A helical minibinder against a UBC core domain

The surface this binder covers is made almost entirely of loops. It takes in the target's proline-rich N-terminal stretch, an aspartate on the helix that follows, and a largely hydrophobic loop from the middle of the chain. The target is a UBC core domain-containing protein from Micromonosporaceae, and the binder is a 65-residue helical miniprotein. Every structure and outcome here is a computer prediction, with nothing measured at the bench.

Target sequence: MTTTRPPVITWWEDDPRRLAAELAAMEVAAPGLLWDTAGAGGWQGEVPLWPFDREEPRCLGELVEGKLLHVEINLKPAHPMLFPLVFPKVPLFPDTLGDPDWHLAPIGSLCLFRGTAWWDPTTLVADLIPKISGWYLEYRLMRRGRIERMPDRGIDRDPELDRLVDHCTQPVG

Starting binder: GFSDERKLRIIDALEEELEEYGPSEELYRALIYLAYSVTDPEVYRRLKKLFEKFMKRYRKEQKKQ

Backbone model:
Amino acid sequence: MTTTRPPVITWWEDDPRRLAAELAAMEVAAPGLLWDTAGAGGWQGEVPLWPFDREEPRCLGELVEGKLLHVEINLKPAHPMLFPLVFPKVPLFPDTLGDPDWHLAPIGSLCLFRGTAWWDPTTLVADLIPKISGWYLEYRLMRRGRIERMPDRGIDRDPELDRLVDHCTQPVG
Amino acid sequence: GFSDERKLRIIDALEEELEEYGPSEELYRALIYLAYSVTDPEVYRRLKKLFEKFMKRYRKEQKKQ
């Protein structure tokens, strides 16, 4: 060290085994997300529509109009001690941005951790994928008027919501 | 488990979080989690200082409300 200020190292330089576990888990959970070393690390890309270990509803594609959710997942320098920020980017509409009725924080991130009891330092970021994908389906349900408010226990946790996703429309004419 | 050197770097990053964004329940839980794993006296001393800084900021923010 030849400076008065020692170099800062990233969390993944400090713990490369943790990085390997994160990358392996995300490749399985959401292969459409690409790792990015900008800032404190993260992922960008498309999340799966149905990451749940149960039968996919027939009308899933109709609900989302064939559009996948594009997200940015930004880790914090203290990762994994602090939870990641997840930003839904596309398709997202300005009229819902930062609105807690849509489970969005003022900065535009998803409110996945009310009370923070879900995240602890052993949680892998890939473990969030069901919550992220669930939010997107709930968002689409609410936009369609099939639910009146974003659920407290979402599609991730409540299979009863699956039948609302499985509501196929018929051509009118 | 984290090494003692990694714990010290985590504490530095948590202090930066506190300075940038202020106290939060998330940050408090991270401090508590780390406290249960600390055995080294230097890491303990450093974490105690950060916890004291957190509580000072927390009390200041409560007075604003």

At the start, the binder's first two helices meet the target loop running from Lys76 to Phe83, with Ile10, Ala30, Tyr33 and Leu34 of the binder gathered around the target's Met81. The binder's Arg6 and Arg9 both pair with the target's Asp14. Each mutant is built on the best design so far, the baseline, and compared with it.

The first mutant is A30V, in the binder's second helix, where the alanine rests against the target's Met81. Once A30V is introduced, the design is predicted to become a much weaker binder, and the change is dropped. No reliable placement on the target emerges, so there are no new contacts to read. My inference is that the space beside Met81 fits a methyl group and little more.

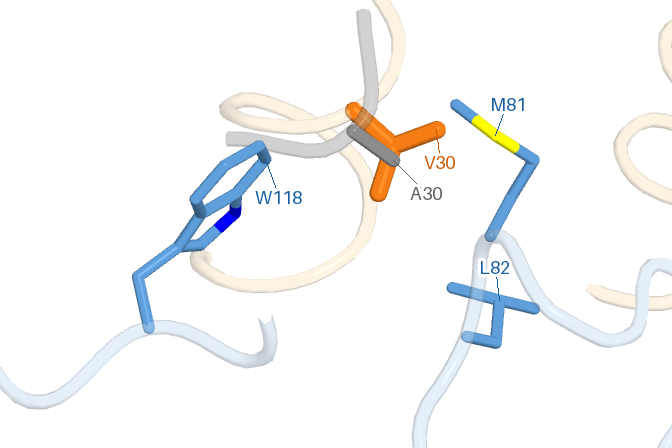
Close-up of A30V with the target's Met81, Leu82 and Trp118, showing the old side chain in gray, the new one in orange and target residues in blue. Dashes in these pictures mark polar contacts in a single prediction; the text follows the consensus of the predictions, so the two can differ.

Next comes R6T+E26N. Arg6, in the first helix, forms a salt bridge with the target's Asp14 and a hydrogen bond to the backbone of His79. Glu26, in the second, pairs with the target's Lys76, lies against Leu82 and Phe83, and hydrogen-bonds to the Phe83 backbone. R6T+E26N is predicted to improve binding, and becomes the baseline. Thr6 keeps only a packing contact with Asp14, while Asn26 retains everything but the salt bridge. Elsewhere, the binder's Glu17, Glu25 and Leu27 now reach the target's Lys76, Trp118 and Leu82, respectively. Shorter side chains may let the helices settle closer, though neither change can be credited alone.

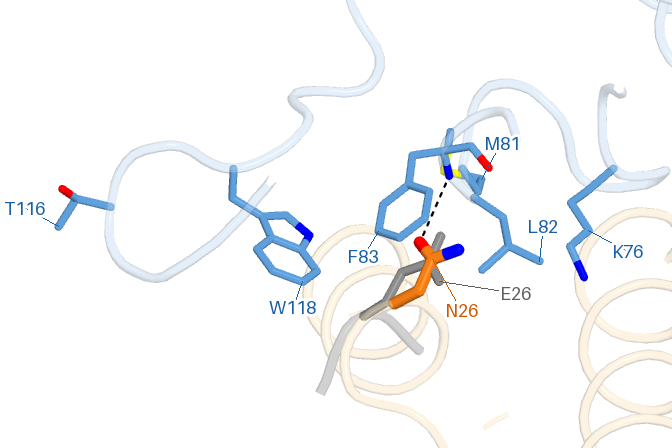
Close-up of E26N with the target's Lys76, Met81, Leu82, Phe83, Thr116 and Trp118.

E25D+A30L alters the second helix, where Glu25 leans on the target's Trp118 and Ala30 now touches both Met81 and Leu82. Relative to the baseline, this mutant is expected to bind far worse, so it is set aside. The binder docks differently, with Asp25 hydrogen-bonded to Trp118 and Leu30 making no lasting contact. Given the valine result, I suspect crowding at position 30, but the aspartate may contribute.

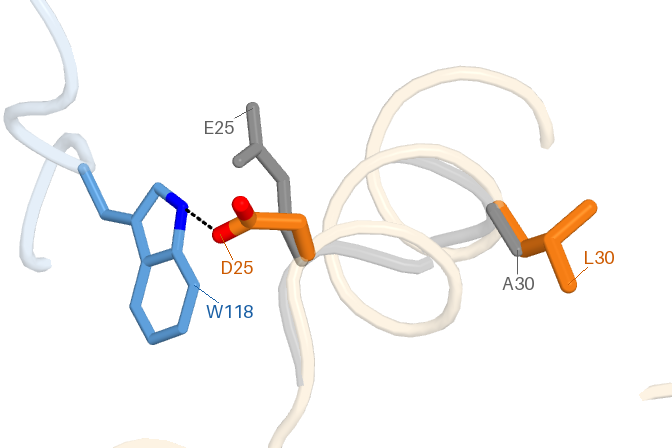
Close-up of E25D+A30L with the target's Trp118, the old binder superposed on the new pose.

D12Y changes a first-helix aspartate that has no persistent contact with the target. Carrying D12Y, the binder forms a predicted interaction stronger than the baseline's, and the tyrosine is kept. Its ring lies against the target's Pro6. The binder's Thr6 also gains a hydrogen bond to Asp14, and its Glu16 a salt bridge to the target's Arg5. Aromatic rings pack well on proline, so this one plausibly helps hold the N-terminal stretch alongside the helix.

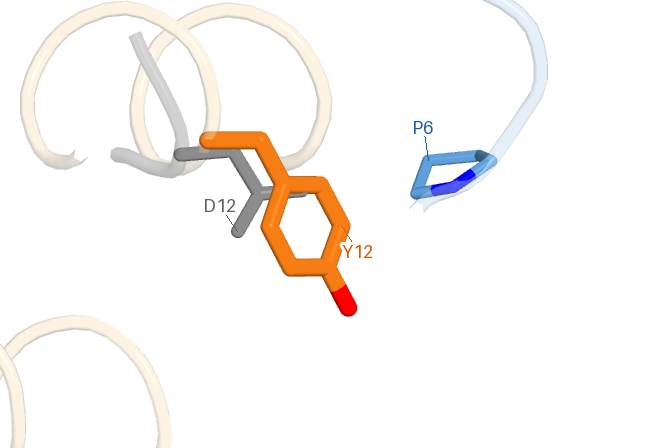
Close-up of D12Y with the target's Pro6.

L14I exchanges one isomer for another in the first helix, where the leucine contacts the target's Ala78 and Leu82. The short version for L14I: likely no change in predicted binding, and the leucine stays. Isoleucine only grazes Ala78, Met81 and Leu82, which suggests that a snug fit matters little at this position.

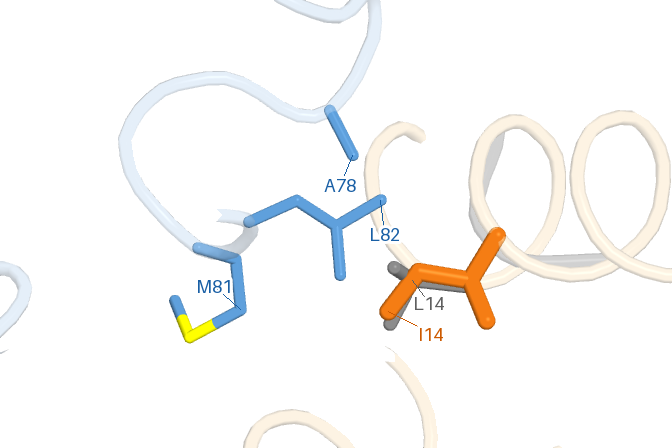
Close-up of L14I with the target's Ala78, Met81 and Leu82.

Y12F removes the hydroxyl from the ring sitting on the target's Pro6. With Y12F introduced, the design is expected to be neither a tighter nor a weaker binder, and the baseline keeps its tyrosine. Phenylalanine contacts the target's Arg5 and Pro6, while the binder's Arg9 picks up Trp11 and a hydrogen bond to the Pro77 backbone. At this stage the ring seems to be the useful part.

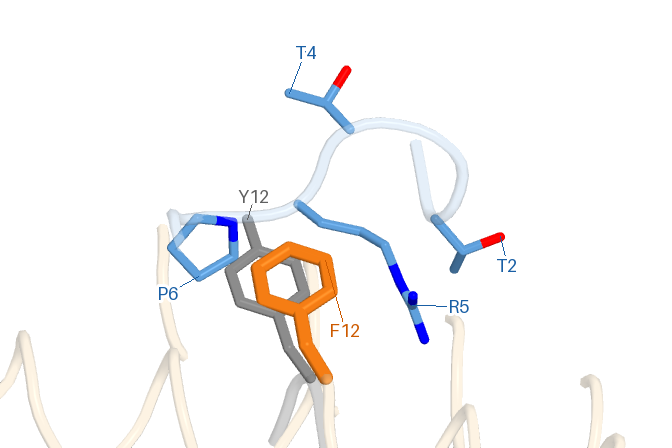
Close-up of Y12F with the target's Thr2, Thr4, Arg5 and Pro6.

T6L replaces the threonine that touches and hydrogen-bonds to the target's Asp14. T6L is predicted to impair binding, and is not retained. Leucine lies against the target's Asp14 and Asp15 without that hydrogen bond, and the binder's Tyr12 loses Pro6. A hydrocarbon side chain is presumably a poor neighbor for carboxylates, to which both threonine and the original arginine can donate hydrogen bonds.

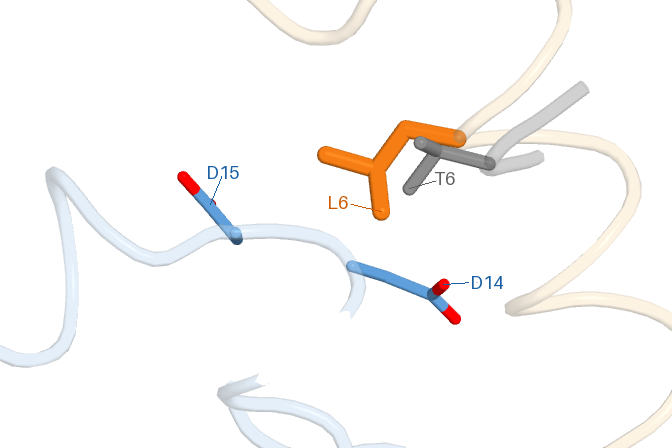
Close-up of T6L with the target's Asp14 and Asp15.

In R9V+N26D, the first change replaces an arginine that rests on the target's Ile9 and pairs with Asp14. The second replaces the asparagine that contacts Leu82 and Phe83 and hydrogen-bonds to the latter's backbone. Against the baseline, the pair is computed to bind much worse, and is discarded. Val9 hardly reaches Ile9 or Asp14, and the binder's Glu16 and Glu25 let go of Arg5 and Trp118. Because Asp26 keeps the asparagine's contacts, losing the arginine is the likelier cause, although the added negative charge could matter too.

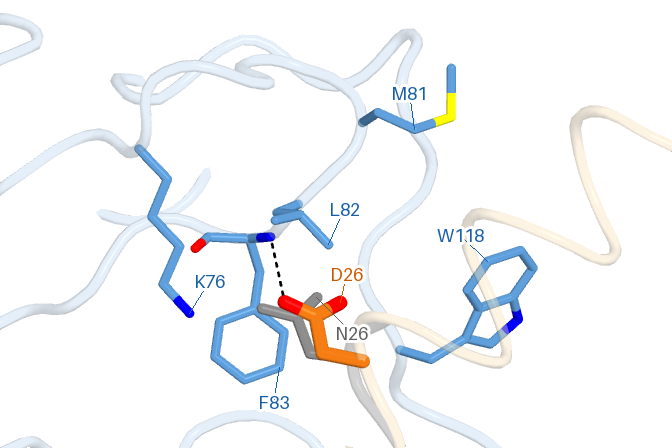
Close-up of N26D with the target's Lys76, Met81, Leu82, Phe83 and Trp118.

I10F+A13N+L14I+R29F spans both helices. In the first, Ile10 touches the target's Met81, Ala13 touches Pro77 and Ala78, and Leu14 touches Ala78 and Leu82. In the second, Arg29 lies on the target's Trp118 and hydrogen-bonds to the Gly115 backbone. Carrying these changes, the binder makes a stronger computed interaction than the baseline does, and all four go forward.

Phe10 spreads across Ala78, Pro80 and Met81, Asn13 keeps the alanine's partners, Ile14 contacts Leu82, and Phe29 merely brushes Gly115. The binder's Glu25 leaves Trp118, but its Phe2 gains Pro121, and its Leu8 and Tyr12 reach the target's Thr3, the tyrosine by a backbone hydrogen bond. The broader hydrophobic cover at position 10 is an attractive explanation, but this mutant cannot separate the contributions.

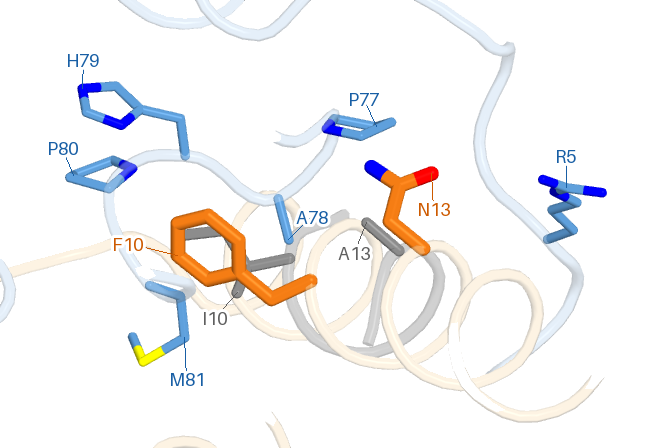
Close-up of I10F+A13N with the target's Arg5, Pro77, Ala78, His79, Pro80 and Met81.

E16D shortens the first-helix glutamate that pairs with the target's Arg5. In short, E16D likely leaves predicted binding unchanged, and the glutamate remains. Aspartate makes the same salt bridge, presumably because the long, flexible arginine can meet either acid.

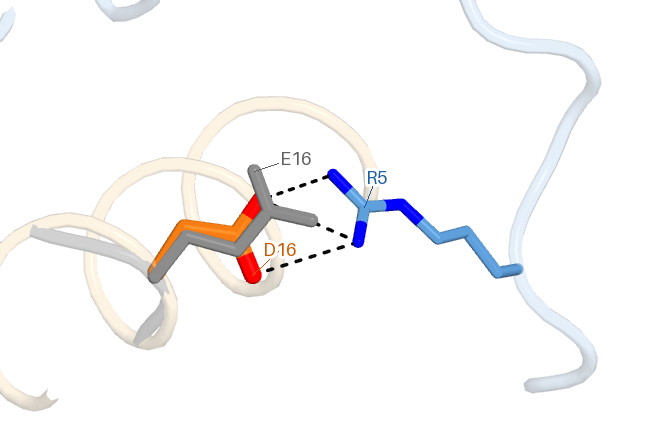
Close-up of E16D with the target's Arg5.

The next mutant is E5M+F10Y+I14L+Y33F. The binder's Glu5 touches the target's Pro6, Phe10 covers Ala78, Pro80 and Met81, Ile14 meets Leu82, and Tyr33, in the second helix, lies on Met81 and Pro121. Once these changes are in, the modelled binder becomes far weaker, and none is kept. It adopts another pose, in which none of the new residues holds a contact. Leucine has already served at position 14, so the others are more suspect. A hydroxyl at position 10 might be hard to bury, but the contacts do not identify the cause.

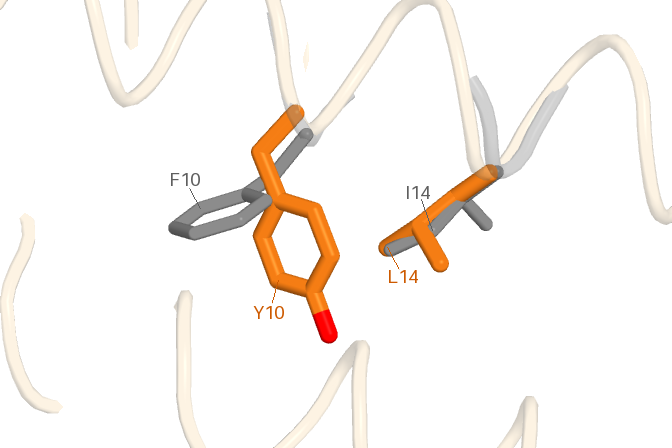
Close-up of F10Y+I14L, with the old binder superposed on the new pose.

N26Y puts a large ring in place of the asparagine that sits against the target's Leu82 and Phe83 and bonds to the Phe83 backbone. N26Y is expected to impair binding severely, so the asparagine stays. The binder is placed differently and Tyr26 finds no stable partner. Glutamate, asparagine and aspartate all make that backbone hydrogen bond, and tyrosine is probably too bulky to do so.

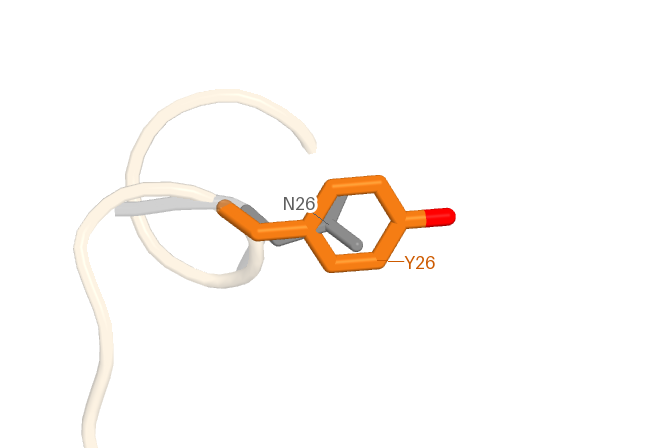
Close-up of N26Y, with the old binder superposed on the new pose.

L34F enlarges a second-helix leucine that contacts the target's Met81. Compared with the baseline, L34F is predicted to bind far worse, and is left behind. The binder shifts, Phe34 has no consistent contact, and the binder's Phe2, Glu5 and Leu8 lose Pro80, Pro6 and Thr3, respectively. As at position 30, the packing around Met81 appears too close for extra bulk.

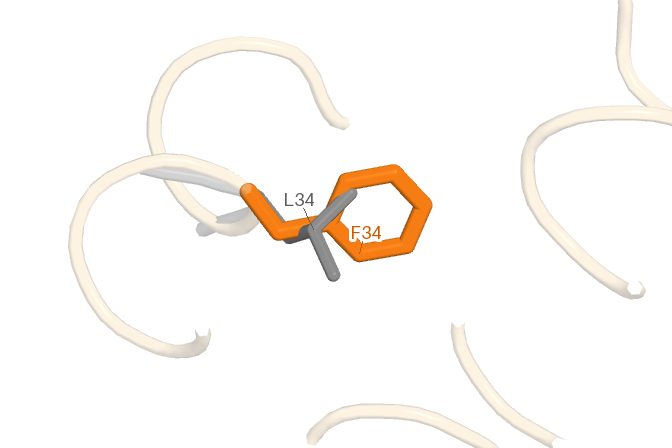
Close-up of L34F, with the old binder superposed on the new pose.

D4L+Y12W changes two first-helix residues facing the target's N-terminal stretch. Asp4 touches Met1, while Tyr12 by now lies along Thr4, Arg5 and Pro6 and hydrogen-bonds to the backbones of Thr3 and Arg5. With this pair, the binder's predicted interaction is much weaker than the baseline's, and both changes are dropped. The binding mode changes, and neither new residue stays in touch with the target. Tryptophan may be too large for the tyrosine's place, though D4L could equally be responsible.

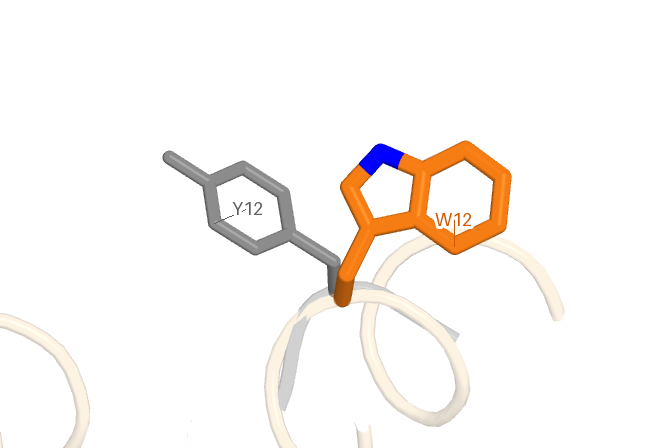
Close-up of Y12W, with the old binder superposed on the new pose.

F10I restores the original isoleucine where phenylalanine spans the target's Ala78, Pro80 and Met81. The short version for F10I: far worse predicted binding, so the phenylalanine is retained. Ile10 reaches only Met81 and the binder slides. Its Asn13 gains a hydrogen bond to the Pro77 backbone, but its Phe2, Glu5 and Leu8 lose Pro121, Pro6 and Thr3. This single reversal shows that the baseline relies on Phe10 in the predictions, perhaps because the ring sets the seating of the whole helix.

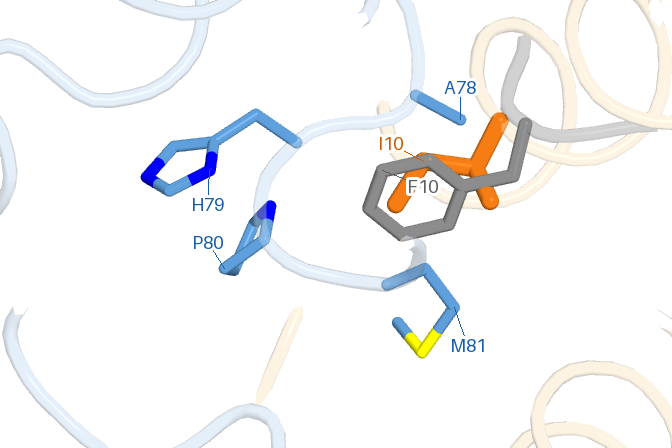
Close-up of F10I with the target's Ala78, His79, Pro80 and Met81.

D4V+Y12Q again replaces the aspartate on the target's Met1 and the tyrosine running from Thr3 to Pro6. Once it is introduced, the design is expected to become a far weaker binder, and the baseline stands. The binder sits elsewhere, with neither Val4 nor Gln12 engaged. Glutamine can hydrogen-bond but has no ring to lay on proline. However, this mutant and D4L+Y12W both make position 4 hydrophobic, so that remains a possible common cause.

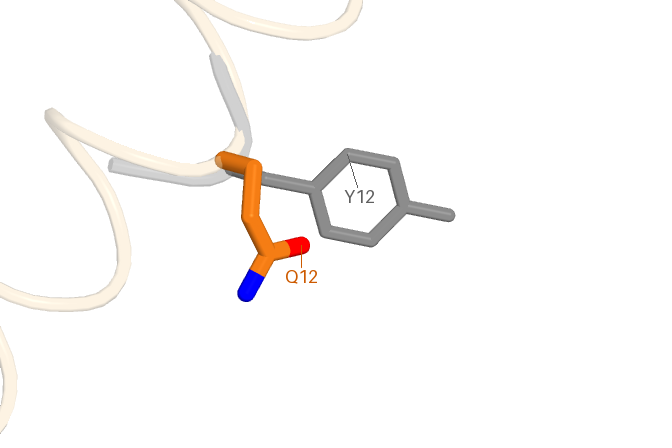
Close-up of Y12Q, with the old binder superposed on the new pose.

F2I+D40N alters two of the binder's loop residues. Phe2 lies on the target's Pro80, Met81 and Pro121, and Asp40 touches Met1 and hydrogen-bonds to its backbone. F2I+D40N is predicted to weaken binding greatly, and is not carried forward. The binder takes up a different position, with both new residues out of steady contact. Isoleucine may be too small to span the ring's partners, or the acid may matter near the target's amino terminus. The pair cannot tell us which.

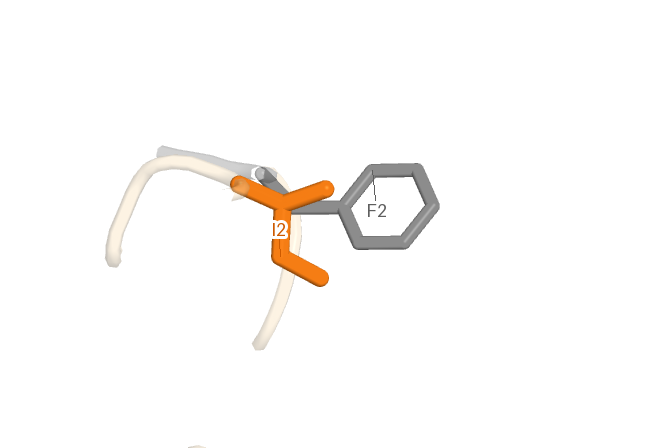
Close-up of F2I, with the old binder superposed on the new pose.

R9K keeps the charge of an arginine that lies along the target's Pro6 and Ile9, hydrogen-bonds to the Pro7 backbone and pairs with Asp14. Relative to the baseline, R9K is expected to bind much worse, and the arginine stays. Lysine preserves the salt bridge but none of the contacts with Pro6, Pro7 or Ile9, and the binder's Glu5, Thr6 and Leu8 lose their packing on Pro6, Asp14 and Thr3. Charge alone seems insufficient. Arginine's broad guanidinium group can engage the acid and the backbone together, which neither lysine nor valine manages.

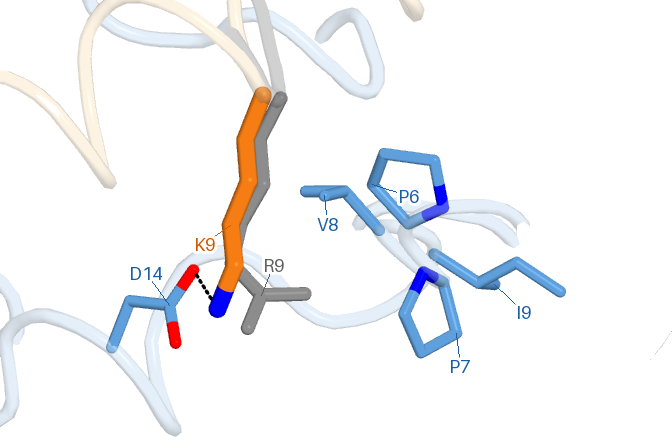
Close-up of R9K with the target's Pro6, Pro7, Val8, Ile9 and Asp14.

The best design overall is therefore the starting binder with R6T+I10F+D12Y+A13N+L14I+E26N+R29F. It is predicted to bind far better than the start, through a confidently modelled interface.

Final binder: GFSDETKLRFIYNIEEELEEYGPSENLYFALIYLAYSVTDPEVYRRLKKLFEKFMKRYRKEQKKQ

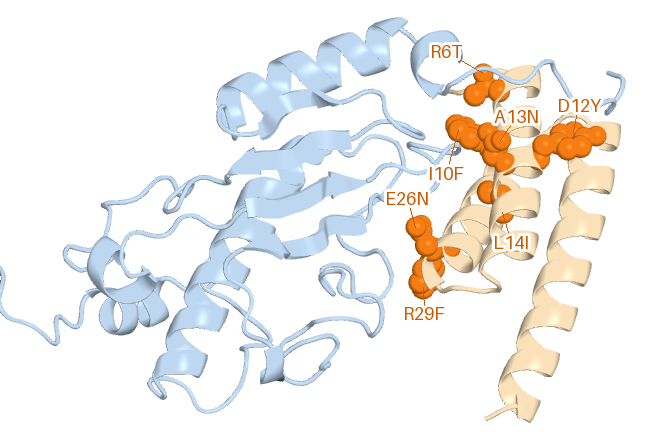
The whole final complex, with the target in pale blue, the binder in pale orange and the side chains that differ from the start as orange spheres.

The predictions favor a close hydrophobic fit around the target's Met81 and its neighbors. On the binder, that means phenylalanine at position 10, alanine at 30 and leucine at 34, supported by Phe2 and Tyr33, whose rings also reach Pro121 but are never varied alone. Position 26 suits a modest polar side chain that can hydrogen-bond to the target's Phe83 backbone, while position 14 accepts leucine or isoleucine.

Toward the target's N-terminus, they favor arginine at binder position 9, a hydrogen-bond donor such as threonine at 6 facing Asp14, and a ring at 12 over Pro6. Tyrosine and phenylalanine do equally well there when compared, although the tyrosine later adds backbone hydrogen bonds. Either acid serves at 16, opposite the target's Arg5. The things to avoid are extra bulk at 26, 30 and 34, a smaller side chain at 10, leucine at 6 and even the conservative lysine at 9. Replacing the binder's Asp4 or Asp40 also calls for caution, though the evidence there comes only from paired changes.